Researcher: The target is a bacterial ArsR family transcriptional regulator: MGTYQEGLGALGDPTRRAIFERLGRGPCAVGELAAELPVSRPAVSQHLKVLVRVGLVTCEAVGTRRVYRLDPQGVDALRTYFEHFWTQALTGFSQAVEAPPREDNDT

The starting design is an 82-residue minibinder: SRPRRGETRAERRRRLRLLRRLLRRLDREYRRAKRAAKDDFAAVMIQLRFLKRVRRILEEGGDAEARRAFIVEDLKAFFASQ

Predicted starting complex, target first:
Amino acid sequence: MGTYQEGLGALGDPTRRAIFERLGRGPCAVGELAAELPVSRPAVSQHLKVLVRVGLVTCEAVGTRRVYRLDPQGVDALRTYFEHFWTQALTGFSQAVEAPPREDNDT
Amino acid sequence: SRPRRGETRAERRRRLRLLRRLLRRLDREYRRAKRAAKDDFAAVMIQLRFLKRVRRILEEGGDAEARRAFIVEDLKAFFASQ
């Protein structure tokens, strides 16, 4: 139930964000990610486990390889979650700055 | 009373007006970029970029009070990872 909140936090790590970005261009195995990024193979595997756990990435077996890809449902959920908070935060700030409260007590 | 902030009322009003203008511009840029996003992945990458920009504007615009007013609990995990 808190996966999108955990997903946003998971993408704060620059290395995990780079892996997420690469997977946006298509599915990838651990070896391919490690070859394309300045990140060791064990570290890539650990970051992928986090991305799977928070629902942003899925893993499937293709023959003897594990292929990772973005989970469209998880990505859509994160996008929606962020839009909600972006809108609320900016609206709330603008209203607090723009004008003092109106005389609205008991009416 | 003695305001601890050290700002006059006029100075505070000017500062907040400038900050509001910057945030309004940022929101317009965000909405334009979001409309141009081709898929949900691109939208999320835009959202992360703009989240970093908001953080920077609030840090540069000048005080912990403004940052606390904007940064909600849910965003703290992301900012702590930076």
């Amino acid at each position: 139930m808190g996966t999108y909140q955990e997903g946003l936090g998971a993408l704060g790590d620059p290395t995990r964000r780079a892996i997420f970005e690469r997977l946006g261009r298509g599915p990838c195995a651990v070896g391919e990610l490690a070859a394309e990024l300045p990140v060791s193979r064990p570290a890539v595997s650990q970051h992928l486990k986090v991305l799977v756990r928070v629902g942003l990435v899925t893993c499937e077996a293709v023959g003897t390889r594990r292929v990772y890809r973005l989970d469209p449902q998880g990505v859509d959920a994160l996008r929606t979650y962020f839009e909600h908070f972006w809108t609320q935060a900016l609206t709330g700030f603008s209203q607090a700055v723009e004008a003092p409260p109106r005389e609205d007590n008991d009416t | 009373s003695r305001p601890r902030r050290g700002e006059t009322r006029a100075e505070r009003r000017r500062r907040l007006r400038l900050l509001r203008r910057l945030l309004r511009r940022l929101d317009r840029e965000y909405r334009r970029a979001k409309r141009a996003a081709k898929d949900d992945f691109a939208a999320v990458m835009i959202q992360l970029r703009f989240l970093k920009r908001v953080r920077r504007i609030l840090e540069e615009g000048g005080d912990a009070e403004a940052r606390r007013a904007f940064i909600v609990e849910d965003l703290k995990a992301f900012f702590a990872s930076q």

Where does it sit?

Modeller: Mostly against target helices. Binder helix 1 follows target Trp86, Leu90, Phe93 and Val97, while helix 2 covers target Phe20, Arg79 and Phe82. Helix 3 also meets target Phe93, and helix 4 reaches target Leu8 and Gly12. All structures and effects here come from computed predictions of the interface, not measurements.

Researcher: Which way does affinity move with the binder replacements Asp40 to Gly, Phe41 to Ala and Phe50 to Val?

Modeller: Neither way; predicted affinity is about unchanged, so the start remains the working design. Gly40 loses the salt bridge to target Arg79, and Ala41 keeps only target Phe20 from a broader patch. Val50 adds target Phe82 alongside Trp86, which may compensate.

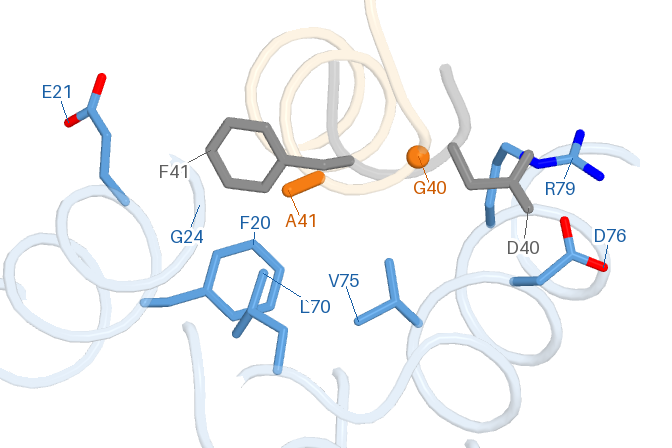
Phe41 to Ala and Asp40 to Gly near target Phe20 and Arg79, with old side chains gray, new ones orange and target residues blue. Here and below, any dashes link polar atoms that lie close in one sampled model; some don't hold up in repeat predictions, and the text doesn't count them.

Researcher: Asp27 to Thr, Gln47 to Tyr and Leu51 to Lys: gain, loss or wash?

Modeller: A large predicted loss. The mutant cannot be placed reliably, so its contacts are unknown. Previously, Asp27 hydrogen-bonded to target Trp86 and Gln47 to the target's Arg79 backbone, while Leu51 lay against target Phe82, where a charge may be unwelcome.

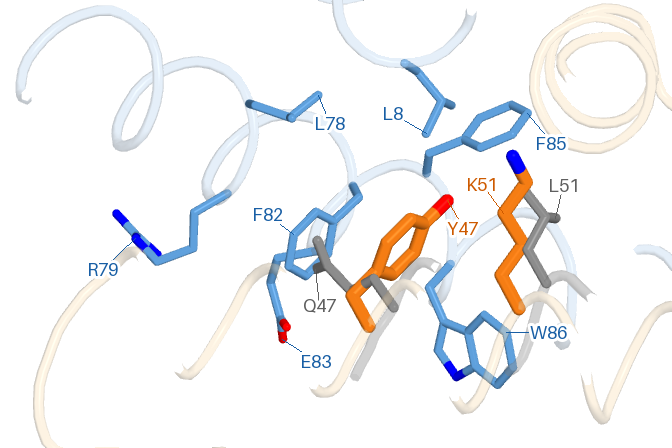
Gln47 to Tyr and Leu51 to Lys near target Arg79 and Phe82.

Researcher: Is Arg20 to Phe with Leu26 to His, Arg31 to Glu and Asp74 to Ile worth pursuing?

Modeller: No, modelled binding is far weaker, and the binder shifts. Phe20 and Ile74 of the binder find hydrophobic partners, but His26 leaves target Trp86. Glu31 loses the salt bridge to target Glu83 and may repel it.

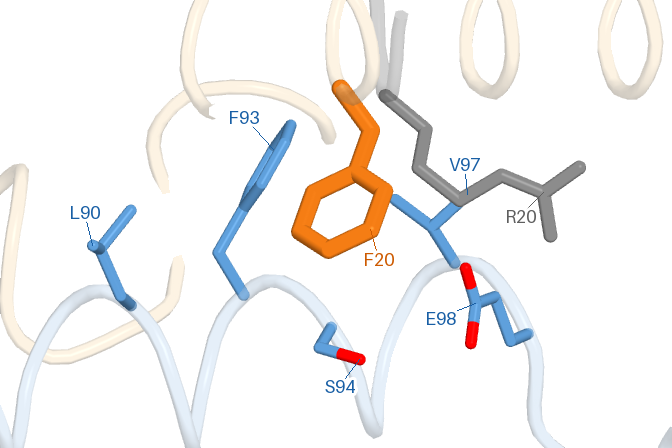
Arg20 to Phe near target Phe93, Ser94 and Val97.

Researcher: Where do Arg20 to Leu, Phe41 to Ala and Asp74 to Gly take affinity?

Modeller: Upward, by prediction, making this the working design. Arg20 met only target Val97; Leu20 spreads across target Phe93, Ser94, Val97 and Glu98, plausibly suiting that partly hydrophobic surface. Ala41 covers less, and Gly74 gives up a hydrogen bond to target Tyr81. No replacement can be credited alone.

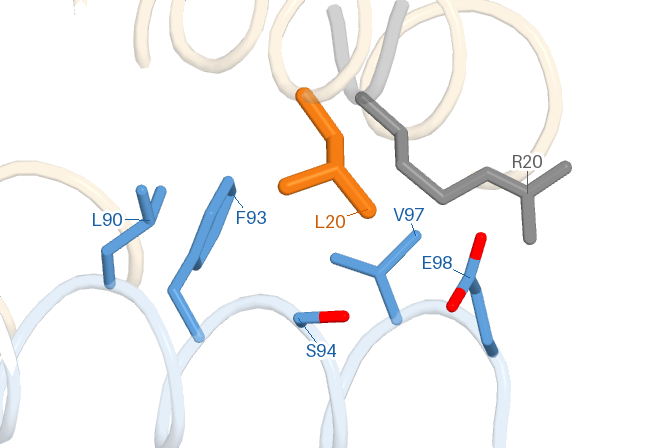
Arg20 to Leu near target Phe93, Val97 and Glu98.

Researcher: Gain, loss or wash for Val44 to Ile, Phe50 to Val and Ala69 to Leu?

Modeller: A computed loss. Ile44 adds target Val75 and Leu78, Val50 keeps the same partners, and Leu69 reaches target Phe93. Although binder Asp40 stops resting on target Asp76, the contacts do not readily explain the decline.

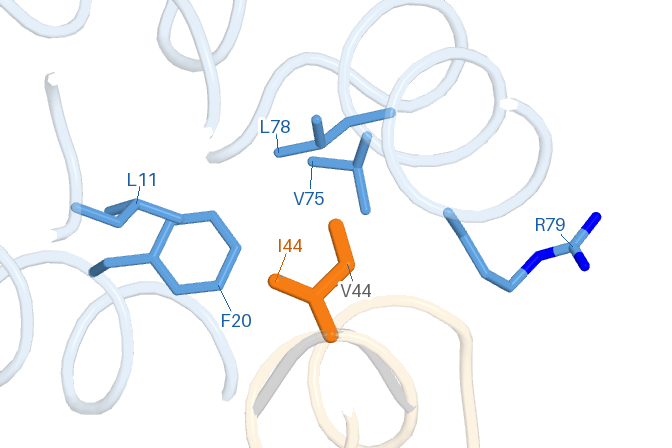
Val44 to Ile near target Phe20, Val75 and Leu78.

Researcher: Is a mutant with Leu19 to Ala, Val72 to Asp and Ser81 to Ala worth keeping?

Modeller: No, it is expected to bind worse. Ala19 falls short of target Phe93. Asp72 hydrogen-bonds to target Tyr81 but brings a possibly costly charge against target Phe85. Ala81 stays on target Gly12.

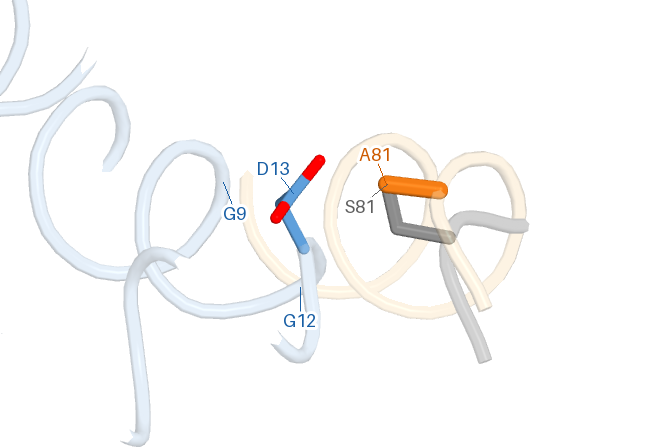
Ser81 to Ala near target Gly12.

Researcher: How does affinity respond to Leu19 to Ala, Lys34 to Ala, Met45 to Arg and Gly74 to Val?

Modeller: It drops sharply in the prediction. Ala19 only grazes target Phe93, Ala34 loses a salt bridge to target Glu83, and Arg45 keeps target Glu21 but leaves target Phe20. Val74 gains target Phe85, yet uncovering the other rings may cost more.

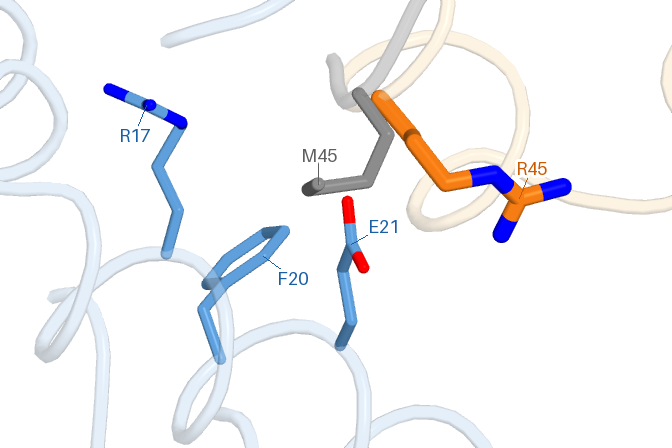
Met45 to Arg near target Arg17, Phe20 and Glu21.

Researcher: Lys34 to Ala, Phe50 to Val, Ala69 to Gln and Ser81 to Ala: gain, loss or wash?

Modeller: A predicted gain, and all four enter the working design. Gln69 stretches over target Ala89, Gly92 and Phe93, where alanine had no lasting contact. Val50 and Ala81 keep their partners, and binder Leu26 returns to target Trp86. This packing may contribute, while the lost Lys34 salt bridge appears dispensable.

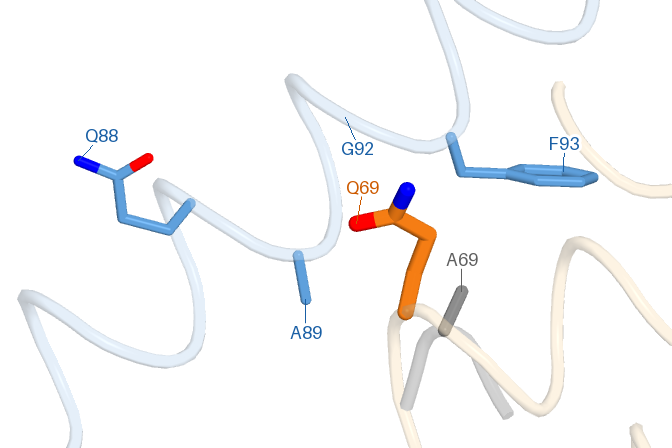
Ala69 to Gln near target Ala89, Gly92 and Phe93.

Researcher: Are Arg24 to Pro, Asp27 to Glu and Phe78 to Ile worth pursuing?

Modeller: No, predicted binding is far worse, with no dependable placement. Arg24 had bonded to target Ser94 and Glu98, Asp27 to target Trp86, and Phe78 had covered target Leu8, Leu11 and Gly12. Proline may also disrupt helix 1.

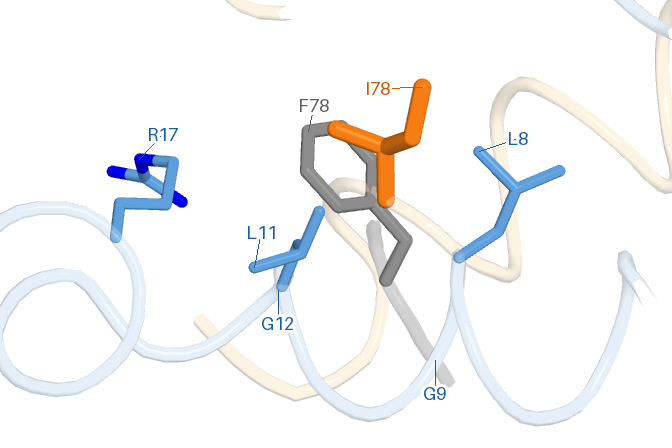
Phe78 to Ile near target Leu8, Leu11 and Gly12.

Researcher: Which direction for Leu23 to Ala, Leu26 to Ile and Asp40 to Pro?

Modeller: Downward in computed affinity. Ile26 still meets target Trp86, but Ala23 loses target Phe93 and Pro40 loses the salt bridge to target Arg79. An earlier mutant tolerated losing that bridge, so I suspect the missing leucine or proline's rigidity.

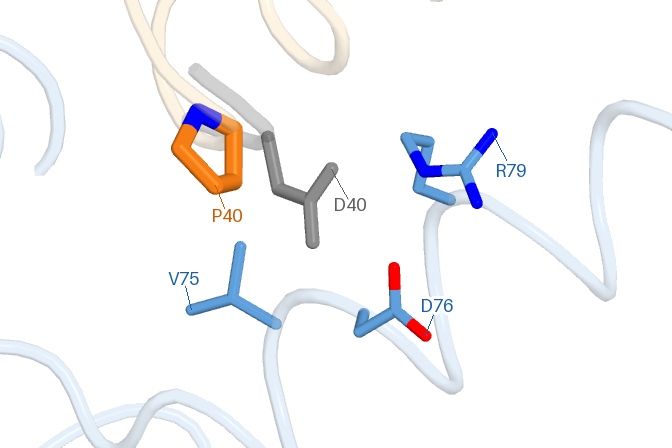
Asp40 to Pro near target Asp76 and Arg79.

Researcher: Do Met45 to Arg, Gln47 to Phe and Gln69 to Lys give a gain, loss or wash?

Modeller: A large modelled loss. Arg45 retains its partners this time, but Phe47 cannot hydrogen-bond to the target's Arg79 backbone, and Lys69 keeps only target Phe93. Binder Leu26 and Tyr30 come off target Trp86, perhaps crowded out by the new ring.

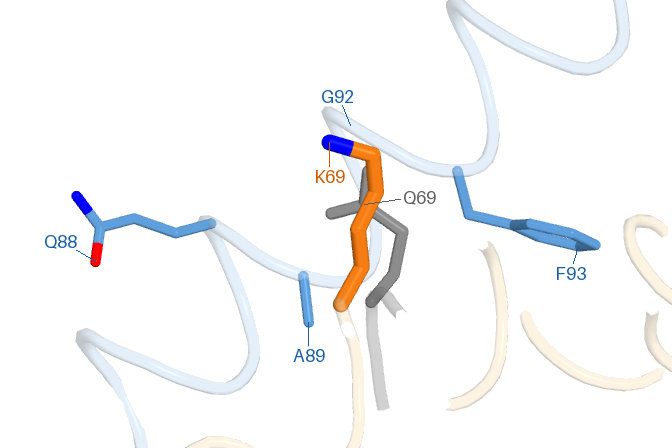
Gln69 to Lys near target Ala89, Gly92 and Phe93.

Researcher: Is Ala10 to Arg with Val72 to Thr and Leu75 to Val worth keeping?

Modeller: Yes, it is predicted to bind better and becomes the working design. Arg10 has no stable target partner, Thr72 and Val75 stay on target Phe85, and Val75 releases target Leu8. Binder Leu51 picks up that leucine, and binder Leu16 gains target Phe93. Repacking may help, but the cause is unclear.

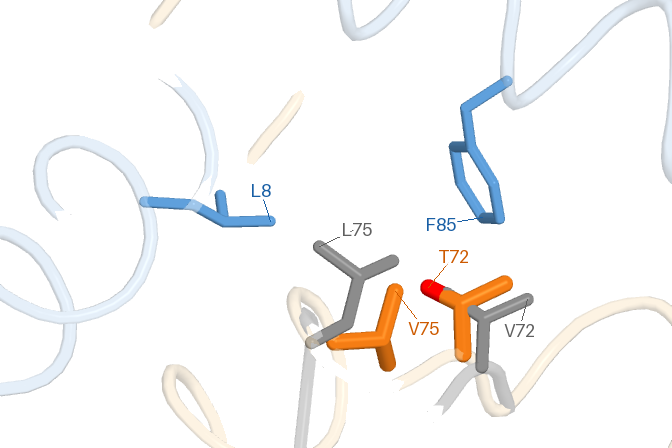
Leu75 to Val and Val72 to Thr near target Leu8 and Phe85.

Researcher: Which way do Leu23 to Trp, Gln47 to Leu and Gln69 to Leu shift affinity?

Modeller: Downward, by prediction. Trp23 adds target Trp86 and Leu69 keeps the same neighbours, but Leu47 loses target Arg79, including the backbone hydrogen bond. Extra hydrophobic bulk may be a poor substitute for that bond.

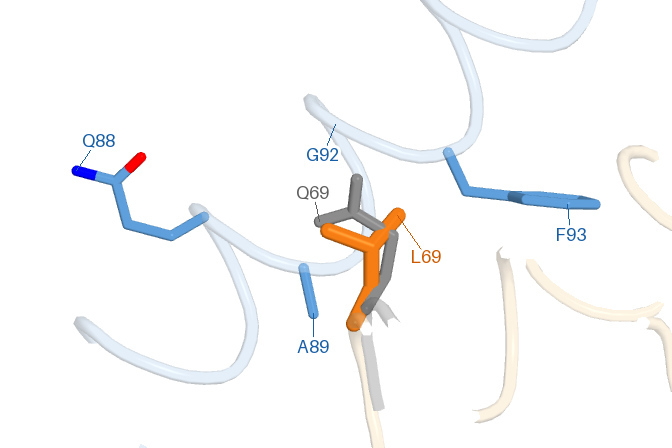
Gln69 to Leu near target Ala89, Gly92 and Phe93.

Researcher: Leu16 to Tyr, Leu26 to Asn, Arg31 to Asn and Gln47 to Asn: gain, loss or wash?

Modeller: A large computed loss. Tyr16 trades target Val97 for Ala96, Asn26 leaves target Trp86, and Asn31 loses target Glu83 and Thr87. Asn47 hydrogen-bonds to target Trp86 instead of the Arg79 backbone, suggesting that the amide's reach matters.

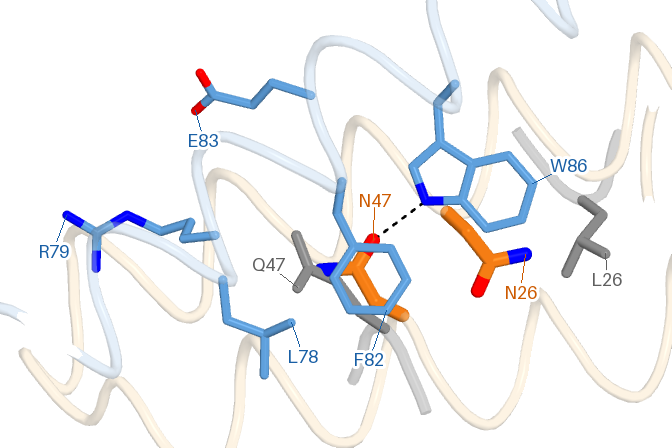
Gln47 to Asn and Leu26 to Asn near target Arg79, Phe82 and Trp86.

Researcher: Do Arg13 to Ile, Asp40 to Gln, Ala41 to His and Ala43 to Trp merit pursuing?

Modeller: No, expected binding is much weaker. His41 and Trp43 broaden their contacts, but Gln40 exchanges the salt bridge to target Arg79 for a hydrogen bond to target Asp76. Ile13 leaves target Pro101, and binder Arg17 and Leu20 lose target Val97. The losses along helix 1 may outweigh the additions.

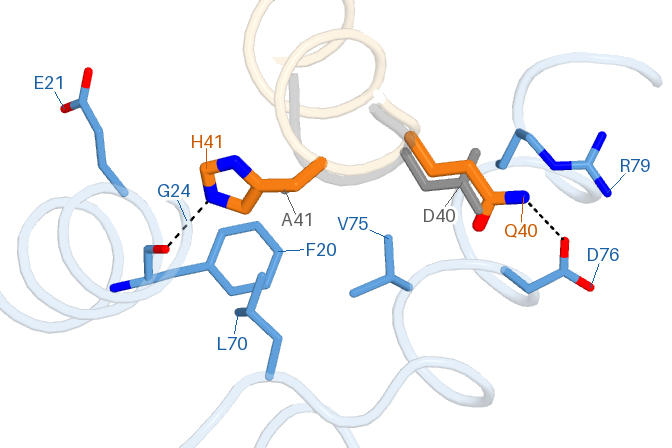
Ala41 to His and Asp40 to Gln near target Phe20, Asp76 and Arg79.

Researcher: Where does affinity go with Lys52 to Phe, Glu65 to Arg and Phe70 to Ile?

Modeller: Predicted affinity falls. Phe52 removes a like charge beside target Arg17, but Arg65 loses target Phe93. Ile70 merely brushes the surface, whereas Phe70 spanned target Trp86, Ala89, Leu90 and Phe93, so it probably underfills that patch.

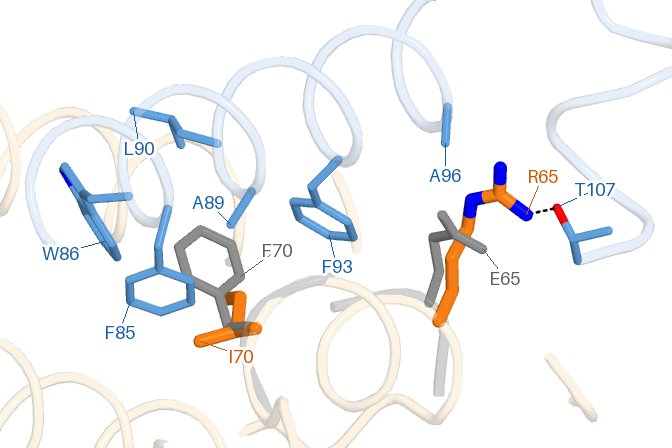
Phe70 to Ile and Glu65 to Arg near target Trp86, Phe93 and Ala96.

Researcher: Gain, loss or wash for Asp39 to Leu, Ala43 to Gln, Val44 to Trp and Met45 to Asn?

Modeller: A large predicted loss. Leu39 only skims target Arg79, Gln43 and Trp44 lose it, and Asn45 leaves target Phe20. The binder shifts, possibly to accommodate tryptophan, and its Arg31 loses the salt bridge to target Glu83.

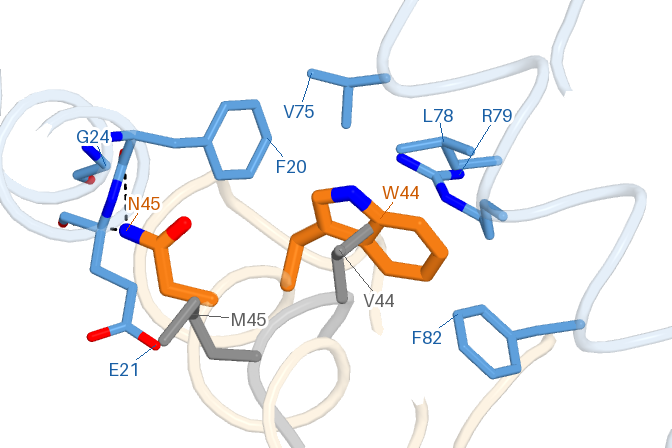
Val44 to Trp and Met45 to Asn near target Phe20, Leu78 and Arg79.

Researcher: Which design is best overall?

Modeller: The working design, carrying Ala10 to Arg, Arg20 to Leu, Lys34 to Ala, Phe41 to Ala, Phe50 to Val, Ala69 to Gln, Val72 to Thr, Asp74 to Gly, Leu75 to Val and Ser81 to Ala. It is predicted to bind far better than the start, with a confidently modelled interface.

Its sequence is: SRPRRGETRRERRRRLRLLLRLLRRLDREYRRAARAAKDDAAAVMIQLRVLKRVRRILEEGGDAEARRQFITEGVKAFFAAQ

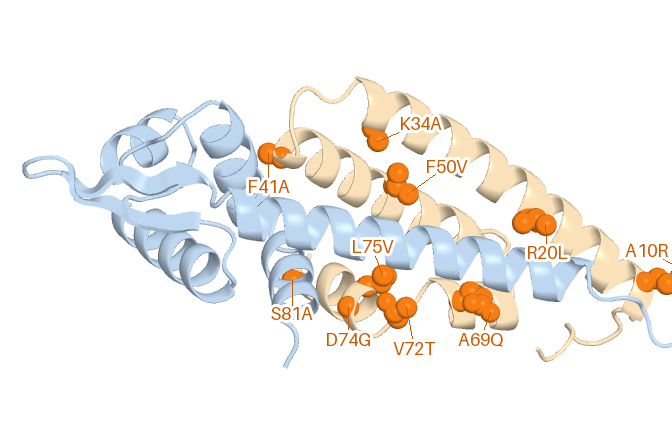
The final complex, with the target pale blue, the binder pale orange and side chains that differ from the start as orange spheres.

Researcher: What does this target want from a binder?

Modeller: The predictions favor hydrophobic cover along target Phe82, Trp86, Phe93 and Val97, supplied by binder leucines at 19, 20, 23, 26 and 51 and the rings of Tyr30 and Phe70. Binder Val44 and Met45 cover target Phe20, and binder Gln69 lies over target Gly92. The favored polar links are binder Gln47 to the target's Arg79 backbone, Asp27 to target Trp86, and Arg31 to target Glu83. Smaller side chains suffice at binder positions 34, 41, 50 and 74.

Because replacements came in groups, these preferences are inferences. The predictions argue against shrinking binder Leu19, Leu23 or Phe70, making position 26 polar, replacing Gln47, putting proline in helices, or adding bulk at 43 and 44, even where it brings extra contacts.